Side-chain swaps in a minibinder against an integrase catalytic domain

The target, an integrase catalytic domain-containing protein from Lactobacillaceae: MGDFELDTVVGPRGHSKAVLLTLIDRKSRFLWAYRLKDRTTATVNEALTKFLTTFNGPVHSFTVDRGTEFSGLVSLESQYGIKTYYCHAYTPAERGSNERFNRNLRYFYPKGTRFEHISAQDLTTTLLQINQRPLKILDWQTPYQVMLTNLSKNSD

The starting minibinder, 69 residues: MSVDQATIKLIASLLAIFADDDDYELYDDIAKGSSSFEEYISALKKNGFDEDDLDAVRFAYDVLERARQ

In silico complex, binder last:
Amino acid sequence: MGDFELDTVVGPRGHSKAVLLTLIDRKSRFLWAYRLKDRTTATVNEALTKFLTTFNGPVHSFTVDRGTEFSGLVSLESQYGIKTYYCHAYTPAERGSNERFNRNLRYFYPKGTRFEHISAQDLTTTLLQINQRPLKILDWQTPYQVMLTNLSKNSD
Amino acid sequence: MSVDQATIKLIASLLAIFADDDDYELYDDIAKGSSSFEEYISALKKNGFDEDDLDAVRFAYDVLERARQ
């Protein structure tokens, strides 16, 4: 736990700058998603700083694709002791979690969705529905069950 | 950390970025100081969070509690 895959989910090009920043814990498959006003390096780093200050579990690494929005992660590495890994060009093993996740999120927010208008309650509801879905890879446990168990065991 | 406190902190981490910059620290501070969900809701109320905010928190807690079973 504490090794995250990061990505962005974009709205319609030319009509919306708002995006969702997504974080998935690789072990538990627990998902966070944050609405950002744009996909700039500064906005992404600001959101990740808020995640790092509010999440009460270990954070060891971020794994990202070669997106310009993630080019500023080096500043978080030194400040928080986090290691950043940049994925090579698409391979099935490296992107399998993000592709399944992106499809699940796109079920609730189809291509063309403008993220400026999504309320915190709508996004939280969607995340909780995804995080309580039993997954075969978790031996039919939910991401919520795995994350909560790990956090309860590691209460120091 | 109790199961309630772990749940409260997960809720805070999910909601923090949709609050404005001042509110995310407040969600986190209140979560750290709360040992039960009732205490958390009461503290949010005292800090001026409206019923839409509280309903989002209640909904998140209900969903997470059901999933724990």

The site spans a target strand (F30 to R35), a helix and loop (E46 to N56), the stretch from I118 to Q132, and helical residues from Y144 to S155. Every structure and outcome here is computed, and none rests on a binding measurement. Swaps are always in the binder, and each step is compared with the parent sequence, the best design so far.

Step 1 is L10R+A56V, in helices 1 and 4. The start has no reliable placement on the target, so neither old residue has known contacts. The variant is inferior by the score and is dropped. It too lacks a settled position, leaving no contacts to explain the result.

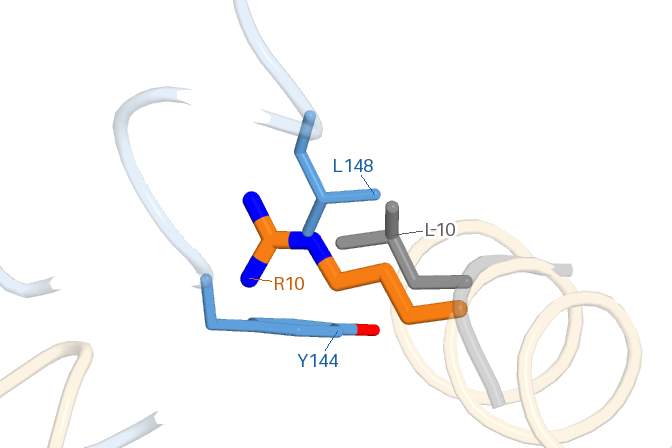
L10R near target Y144 and L148, with old side chains in gray, new ones in orange and target residues in blue. In every panel, a dashed line is a polar contact in that particular model; the text counts only contacts that most of the models share.

Step 2 is K9N+D28A+K32R, in helices 1 and 2, again with no known contacts. The predicted effect is positive, and this becomes the parent sequence. The binder now docks: N9 rests against target N56, A28 meets target T54, and R32 hydrogen-bonds to the backbone of target T53. Shedding the charge and bulk of D28 may let helix 2 lie closer, though any of the swaps could be responsible.

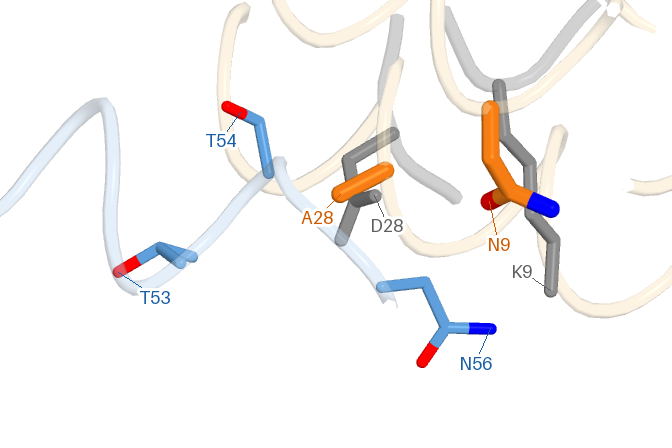
K9N and D28A with target T53, T54 and N56.

Step 3 is L10N+I17L+A28G. L10 fills a hydrophobic pocket of target F30, F55, Y144, M147 and L151, while I17 touches target Y34 and A28 target T54. The variant is predicted to bind far worse and is dropped. No dependable docking remains, plausibly because asparagine suits the greasy pocket poorly and glycine loosens helix 2.

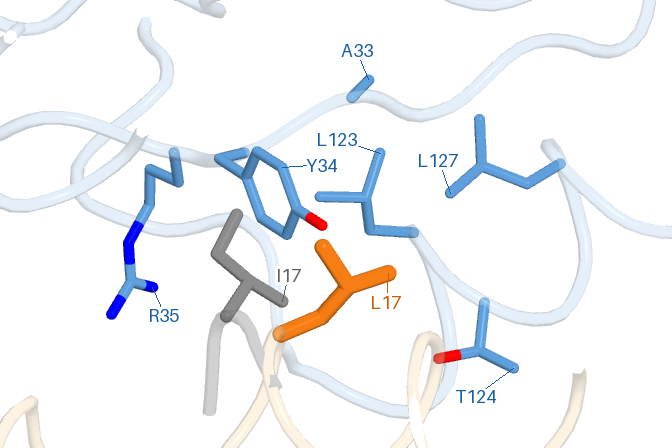
I17L with target Y34, R35, L123 and L127.

Step 4 is L10D+A16K+F18L. Besides the pocket leucine, it replaces A16, against target T54, and F18, against target A120 and L123. It is expected to be a much weaker binder and is discarded. Its placement is uncertain, and the cost of burying a carboxylate at position 10 is a likely contributor.

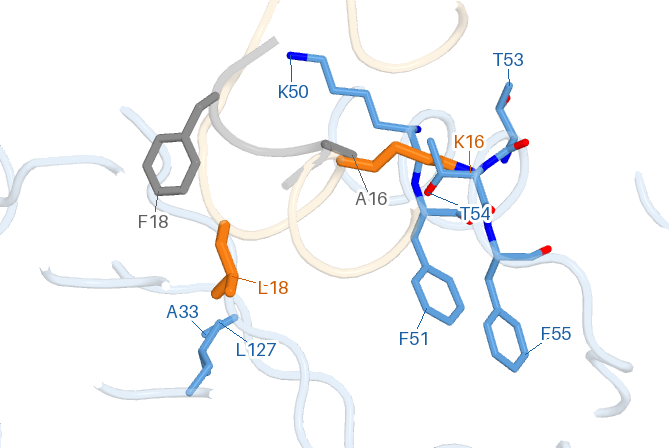
F18L and A16K with target K50, T54, F55 and L127.

Step 5, L10F+L64M, changes the pocket leucine and a helix 4 leucine lying on target L128 and Y144. The predicted effect is strongly negative, so the parent sequence stays. The model cannot place this variant reliably. Both swaps remain hydrophobic, which suggests that shape matters too.

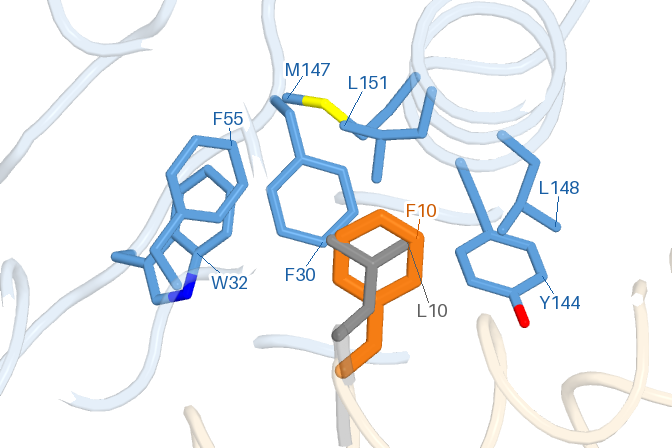
L10F with target F30, F55, Y144, M147 and L151.

Step 6 is A12P+R32L. A12, in helix 1, only grazes target T54, and R32 bonds to the backbone of target T53. The pair is predicted to be deleterious and is not kept. P12 still grazes the same threonine, while L32 leans on target N56 and cannot donate the side-chain hydrogen bond. Proline probably also strains the helix.

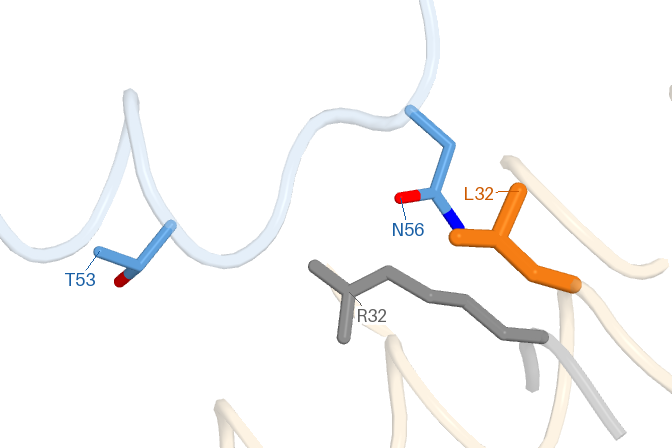
R32L with target T53 and N56.

Step 7 is S13D+R32E. S13, in helix 1, hydrogen-bonds to target W32 and Y34 and lies against target T54 and F55, while R32 holds the backbone of target T53. The result is far inferior by the score and is dropped. Reliable docking disappears. Aspartate likely fits badly in the enclosed serine site, and glutamate cannot donate a bond to a backbone carbonyl.

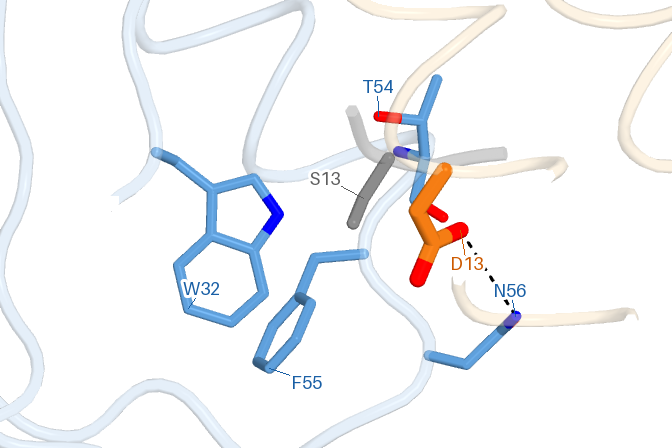
S13D with target W32, T54, F55 and N56.

Step 8, M1L+L10N, changes the first residue, which touches target N56, and the pocket leucine. The variant is predicted to bind much worse and is set aside. It has no settled position. The swap shared with step 3 points to asparagine in the pocket as the probable cause.

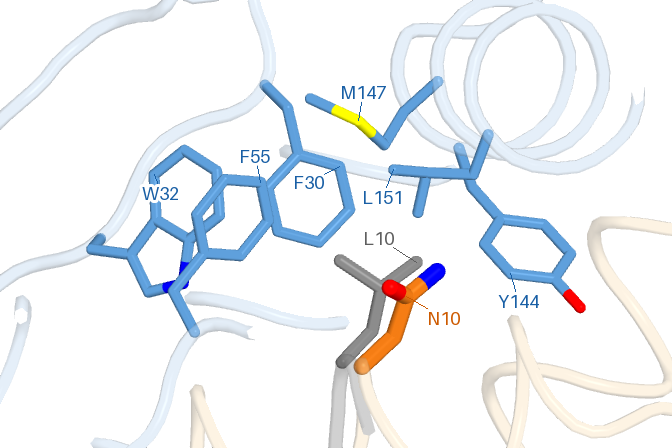
L10N with target F30, F55, Y144, M147 and L151.

Step 9 is I17M+R68A. I17 lies on target Y34, and R68, in helix 4, on target Y144 and L148. The variant is expected to be a stronger binder and becomes the parent sequence. M17 reaches target W32, A33, Y34 and L127, while A68 only brushes target Y144 and Q145. The flexible methionine may follow the strand more closely, but trimming the arginine could also contribute.

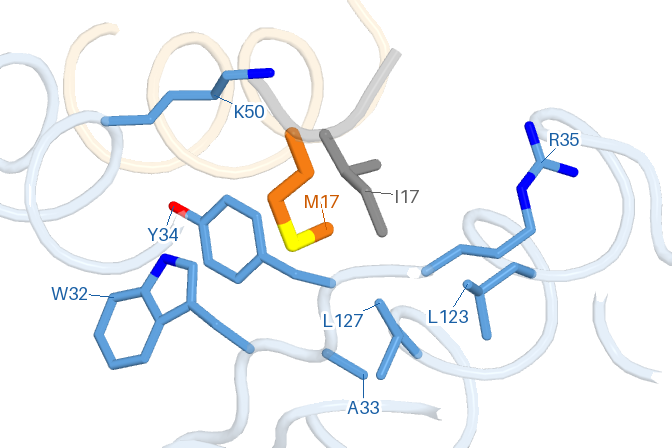
I17M with target W32, A33, Y34 and L127.

Step 10 is N9D+I11T, both in helix 1. N9 rests on target N56, and I11 has no lasting target contact. The predicted effect is negative, and the swaps are dropped. D9 adds a hydrogen bond to target N56 and T11 stays off the interface, but binder F59 and A60 lose contact with target T125 and L128. Threonine may support the binder's fold less well, shifting helix 4.

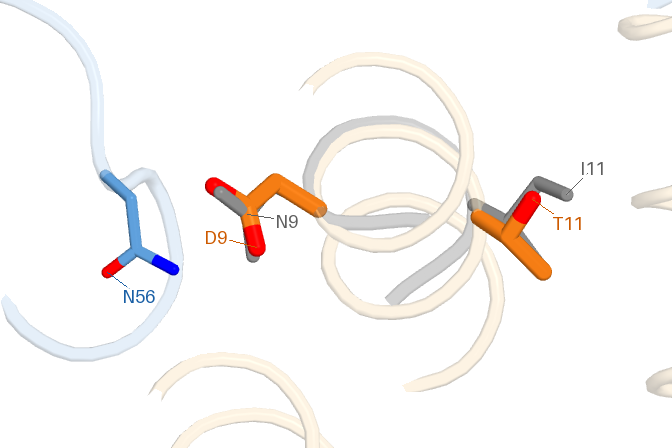
N9D and I11T with target N56.

Step 11 is M1Y+S13N+F18L. M1 skims target N56, L151 and S152, S13 bonds to target W32 and touches target F55, and F18 covers target A120, L123 and T124. This variant is inferior by the score and is not kept. Y1 meets target N56 and N13 adds a bond to target T54, but L18 loses target A120, and binder L10 and L14 leave target F30. The larger residue 13 may lever helix 1 away.

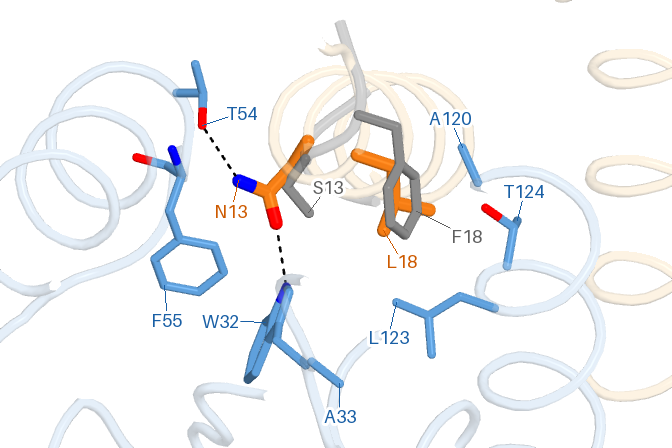
S13N and F18L with target W32, T54, A120 and L123.

Step 12 is S2Y+L10I+A16H. S2 grazes target S152, L10 occupies its pocket, and A16 touches target T54. The combination is predicted to bind worse, leaving the parent sequence unchanged. Y2 finds no stable partner, I10 keeps the leucine's contacts, and H16 extends to target Y34 and K50. Neighboring contacts rearrange, but they do not clearly explain the loss.

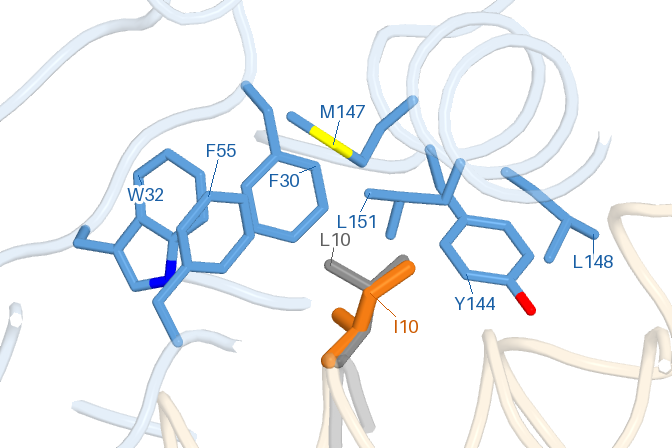
L10I with target F30, Y144, M147 and L151.

Step 13 is S2F+A28T. S2 is only loosely near target S152, whereas A28 sits against target T54. The swaps are predicted to be strongly deleterious and are discarded. Docking becomes unreliable. As aspartate and glycine at position 28 also occur only in unplaced designs, alanine may offer the best mix of small size and helix stability.

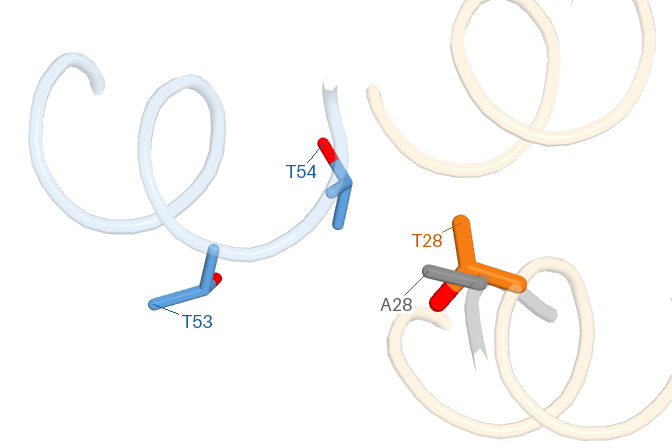
A28T with target T53 and T54.

Step 14 is A19V+D53F. A19, in the loop after helix 1, brushes target K50, and D53, in helix 4, has no persistent target contact. The variant is superior by the score and becomes the parent sequence. V19 forms a backbone hydrogen bond with target K50, F53 stays off the interface, and binder M17 gives up much of its reach. Valine may help position the loop, and any effect of F53 is presumably indirect.

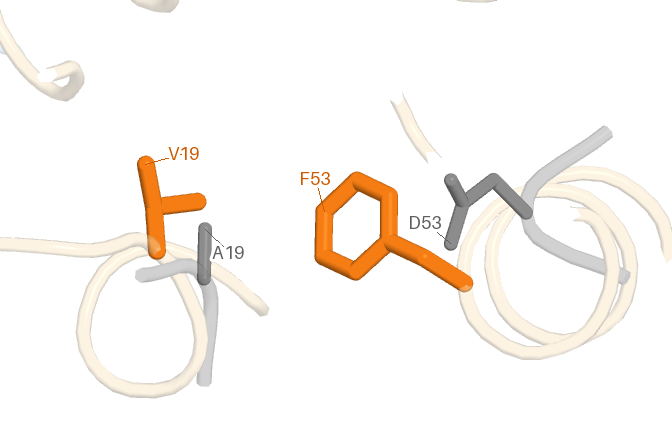
A19V and D53F, with no target residue close enough to draw.

Step 15 is F18W+F59E. F18 lies on target S119, A120 and L123, and F59, in helix 4, on target T125 and L128. The pair is predicted to be neutral and is not carried forward. W18 meets target A120 and Q121, and E59 barely reaches target Q121 and T125. New contacts from binder A60 and L64 may offset the lost ring.

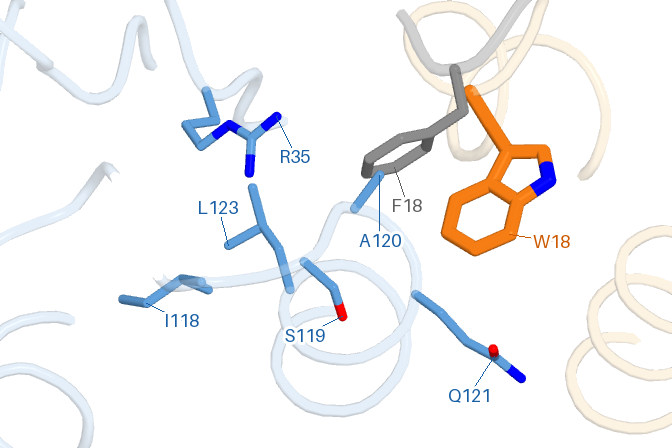
F18W with target S119, A120, Q121 and L123.

Step 16 is T7I+A56D. T7, in helix 1, hydrogen-bonds to target Y144, and A56 has no regular partner. The variant is predicted to bind far better and becomes the parent sequence. I7 only brushes target Y144 and L148, D56 does the same at target A120 and Q121, and binder S13 settles against target W32. Isoleucine may suit its nonpolar surroundings, but such light contacts do not explain so large a gain.

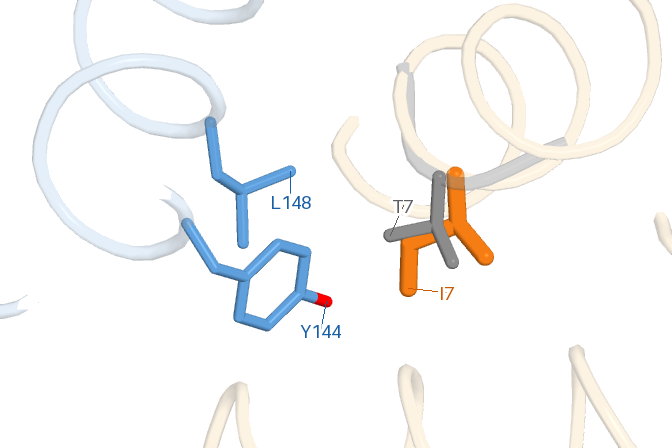
T7I with target Y144 and L148.

Step 17 is L10F+L15I+Y24R. L10 is in its pocket, L15 in helix 1 touches target T124, and Y24 in helix 2 lies along target K50 and T53. The variant is expected to be a far weaker binder and is dropped. F10 stays in the pocket and adds target L148, I15 nearly loses target T124, and R24 meets target T49 and K50. Binder A6, S13 and L14 each lose a contact, suggesting that the ring props helix 1 up. Arginine beside the target lysine may also be unfavorable.

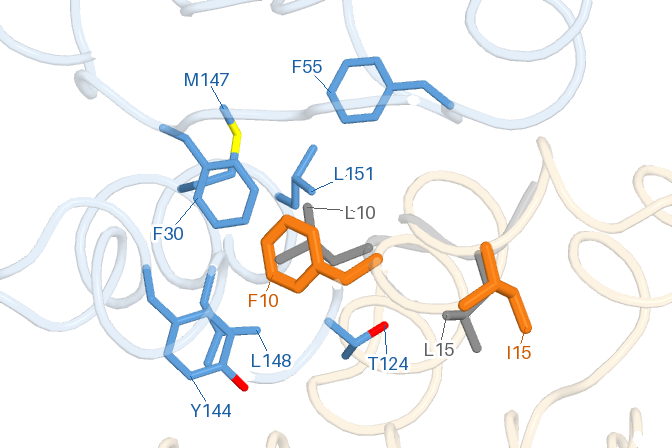
L10F and L15I with target F30, T124, Y144 and L148.

Step 18 is A6I+M17G+F18W, all in helix 1. A6 touches target L151, M17 target Y34 and R35, and F18 target A120 and L123. The swaps are predicted to be beneficial, giving a new parent sequence. I6 spreads over target L148, L151 and S152, and W18 adds target R35 and S119, while G17 only skims target Y34 and K50. Isoleucine covers more hydrophobic surface, and glycine may make room for the tryptophan, which did not reach target R35 in step 15.

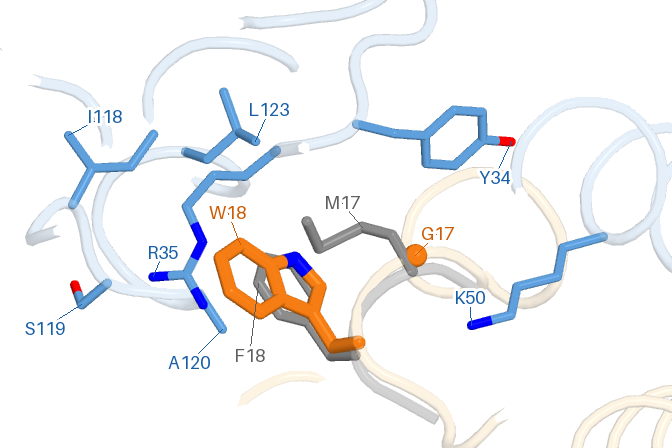
F18W and M17G with target Y34, R35, S119 and L123.

Step 19 is L15F+D56N. L15 rests on target T124, and D56 grazes target A120 and Q121. The variant is about level by the score, so the parent sequence stays. F15 keeps the same partner and N56 of the binder settles on target Q121, while binder F59 loses target T125. These small changes may cancel out.

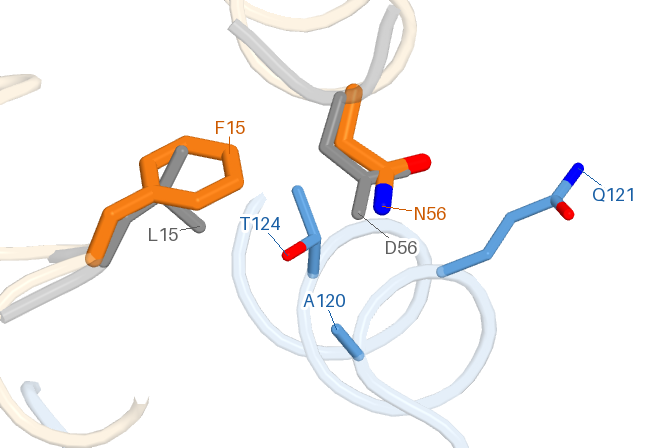
D56N and L15F with target A120, Q121 and T124.

The best design comes from step 18. It has a confidently modelled interface and is predicted to bind far better than the start: MSVDQIIINLIASLLAGWVDDDDYELYADIARGSSSFEEYISALKKNGFDEDFLDDVRFAYDVLERAAQ

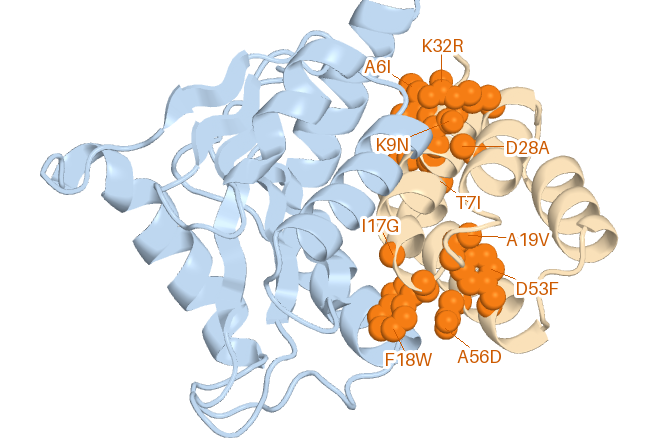
The final complex, with the target in pale blue, the binder in pale orange and side chains that differ from the start as orange spheres.

The predictions favor an interface carried mainly by helix 1, though no swap was tested alone. Leucine at binder position 10 fills the pocket of target F30, Y144, M147 and L151, with isoleucine at 6 covering target L148 and L151 and leucine at 14 against target F30 and W32. Position 13 favors a small serine bonding to target W32 and Y34. Position 18 favors an aromatic ring over target A120 and L123, in the best design a tryptophan beside glycine 17.

Along the target's K50 to N56 edge, the favored design has a backbone bond from V19, a salt bridge from D21, tyrosine at 24, alanine at 28 and a hydrogen-bonding arginine at 32. Helix 4 adds hydrophobic cover over target L128 and Y144 through binder V63 and L64. The I7 and D56 pair is worth keeping, although its predicted benefit is unexplained.

The predictions argue against polar, charged or aromatic residues at 10, larger residues at 13, leucine at 18, departures from alanine at 28 or arginine at 32, and proline within helix 1. An extra hydrogen bond or contact is not enough when packing elsewhere is lost.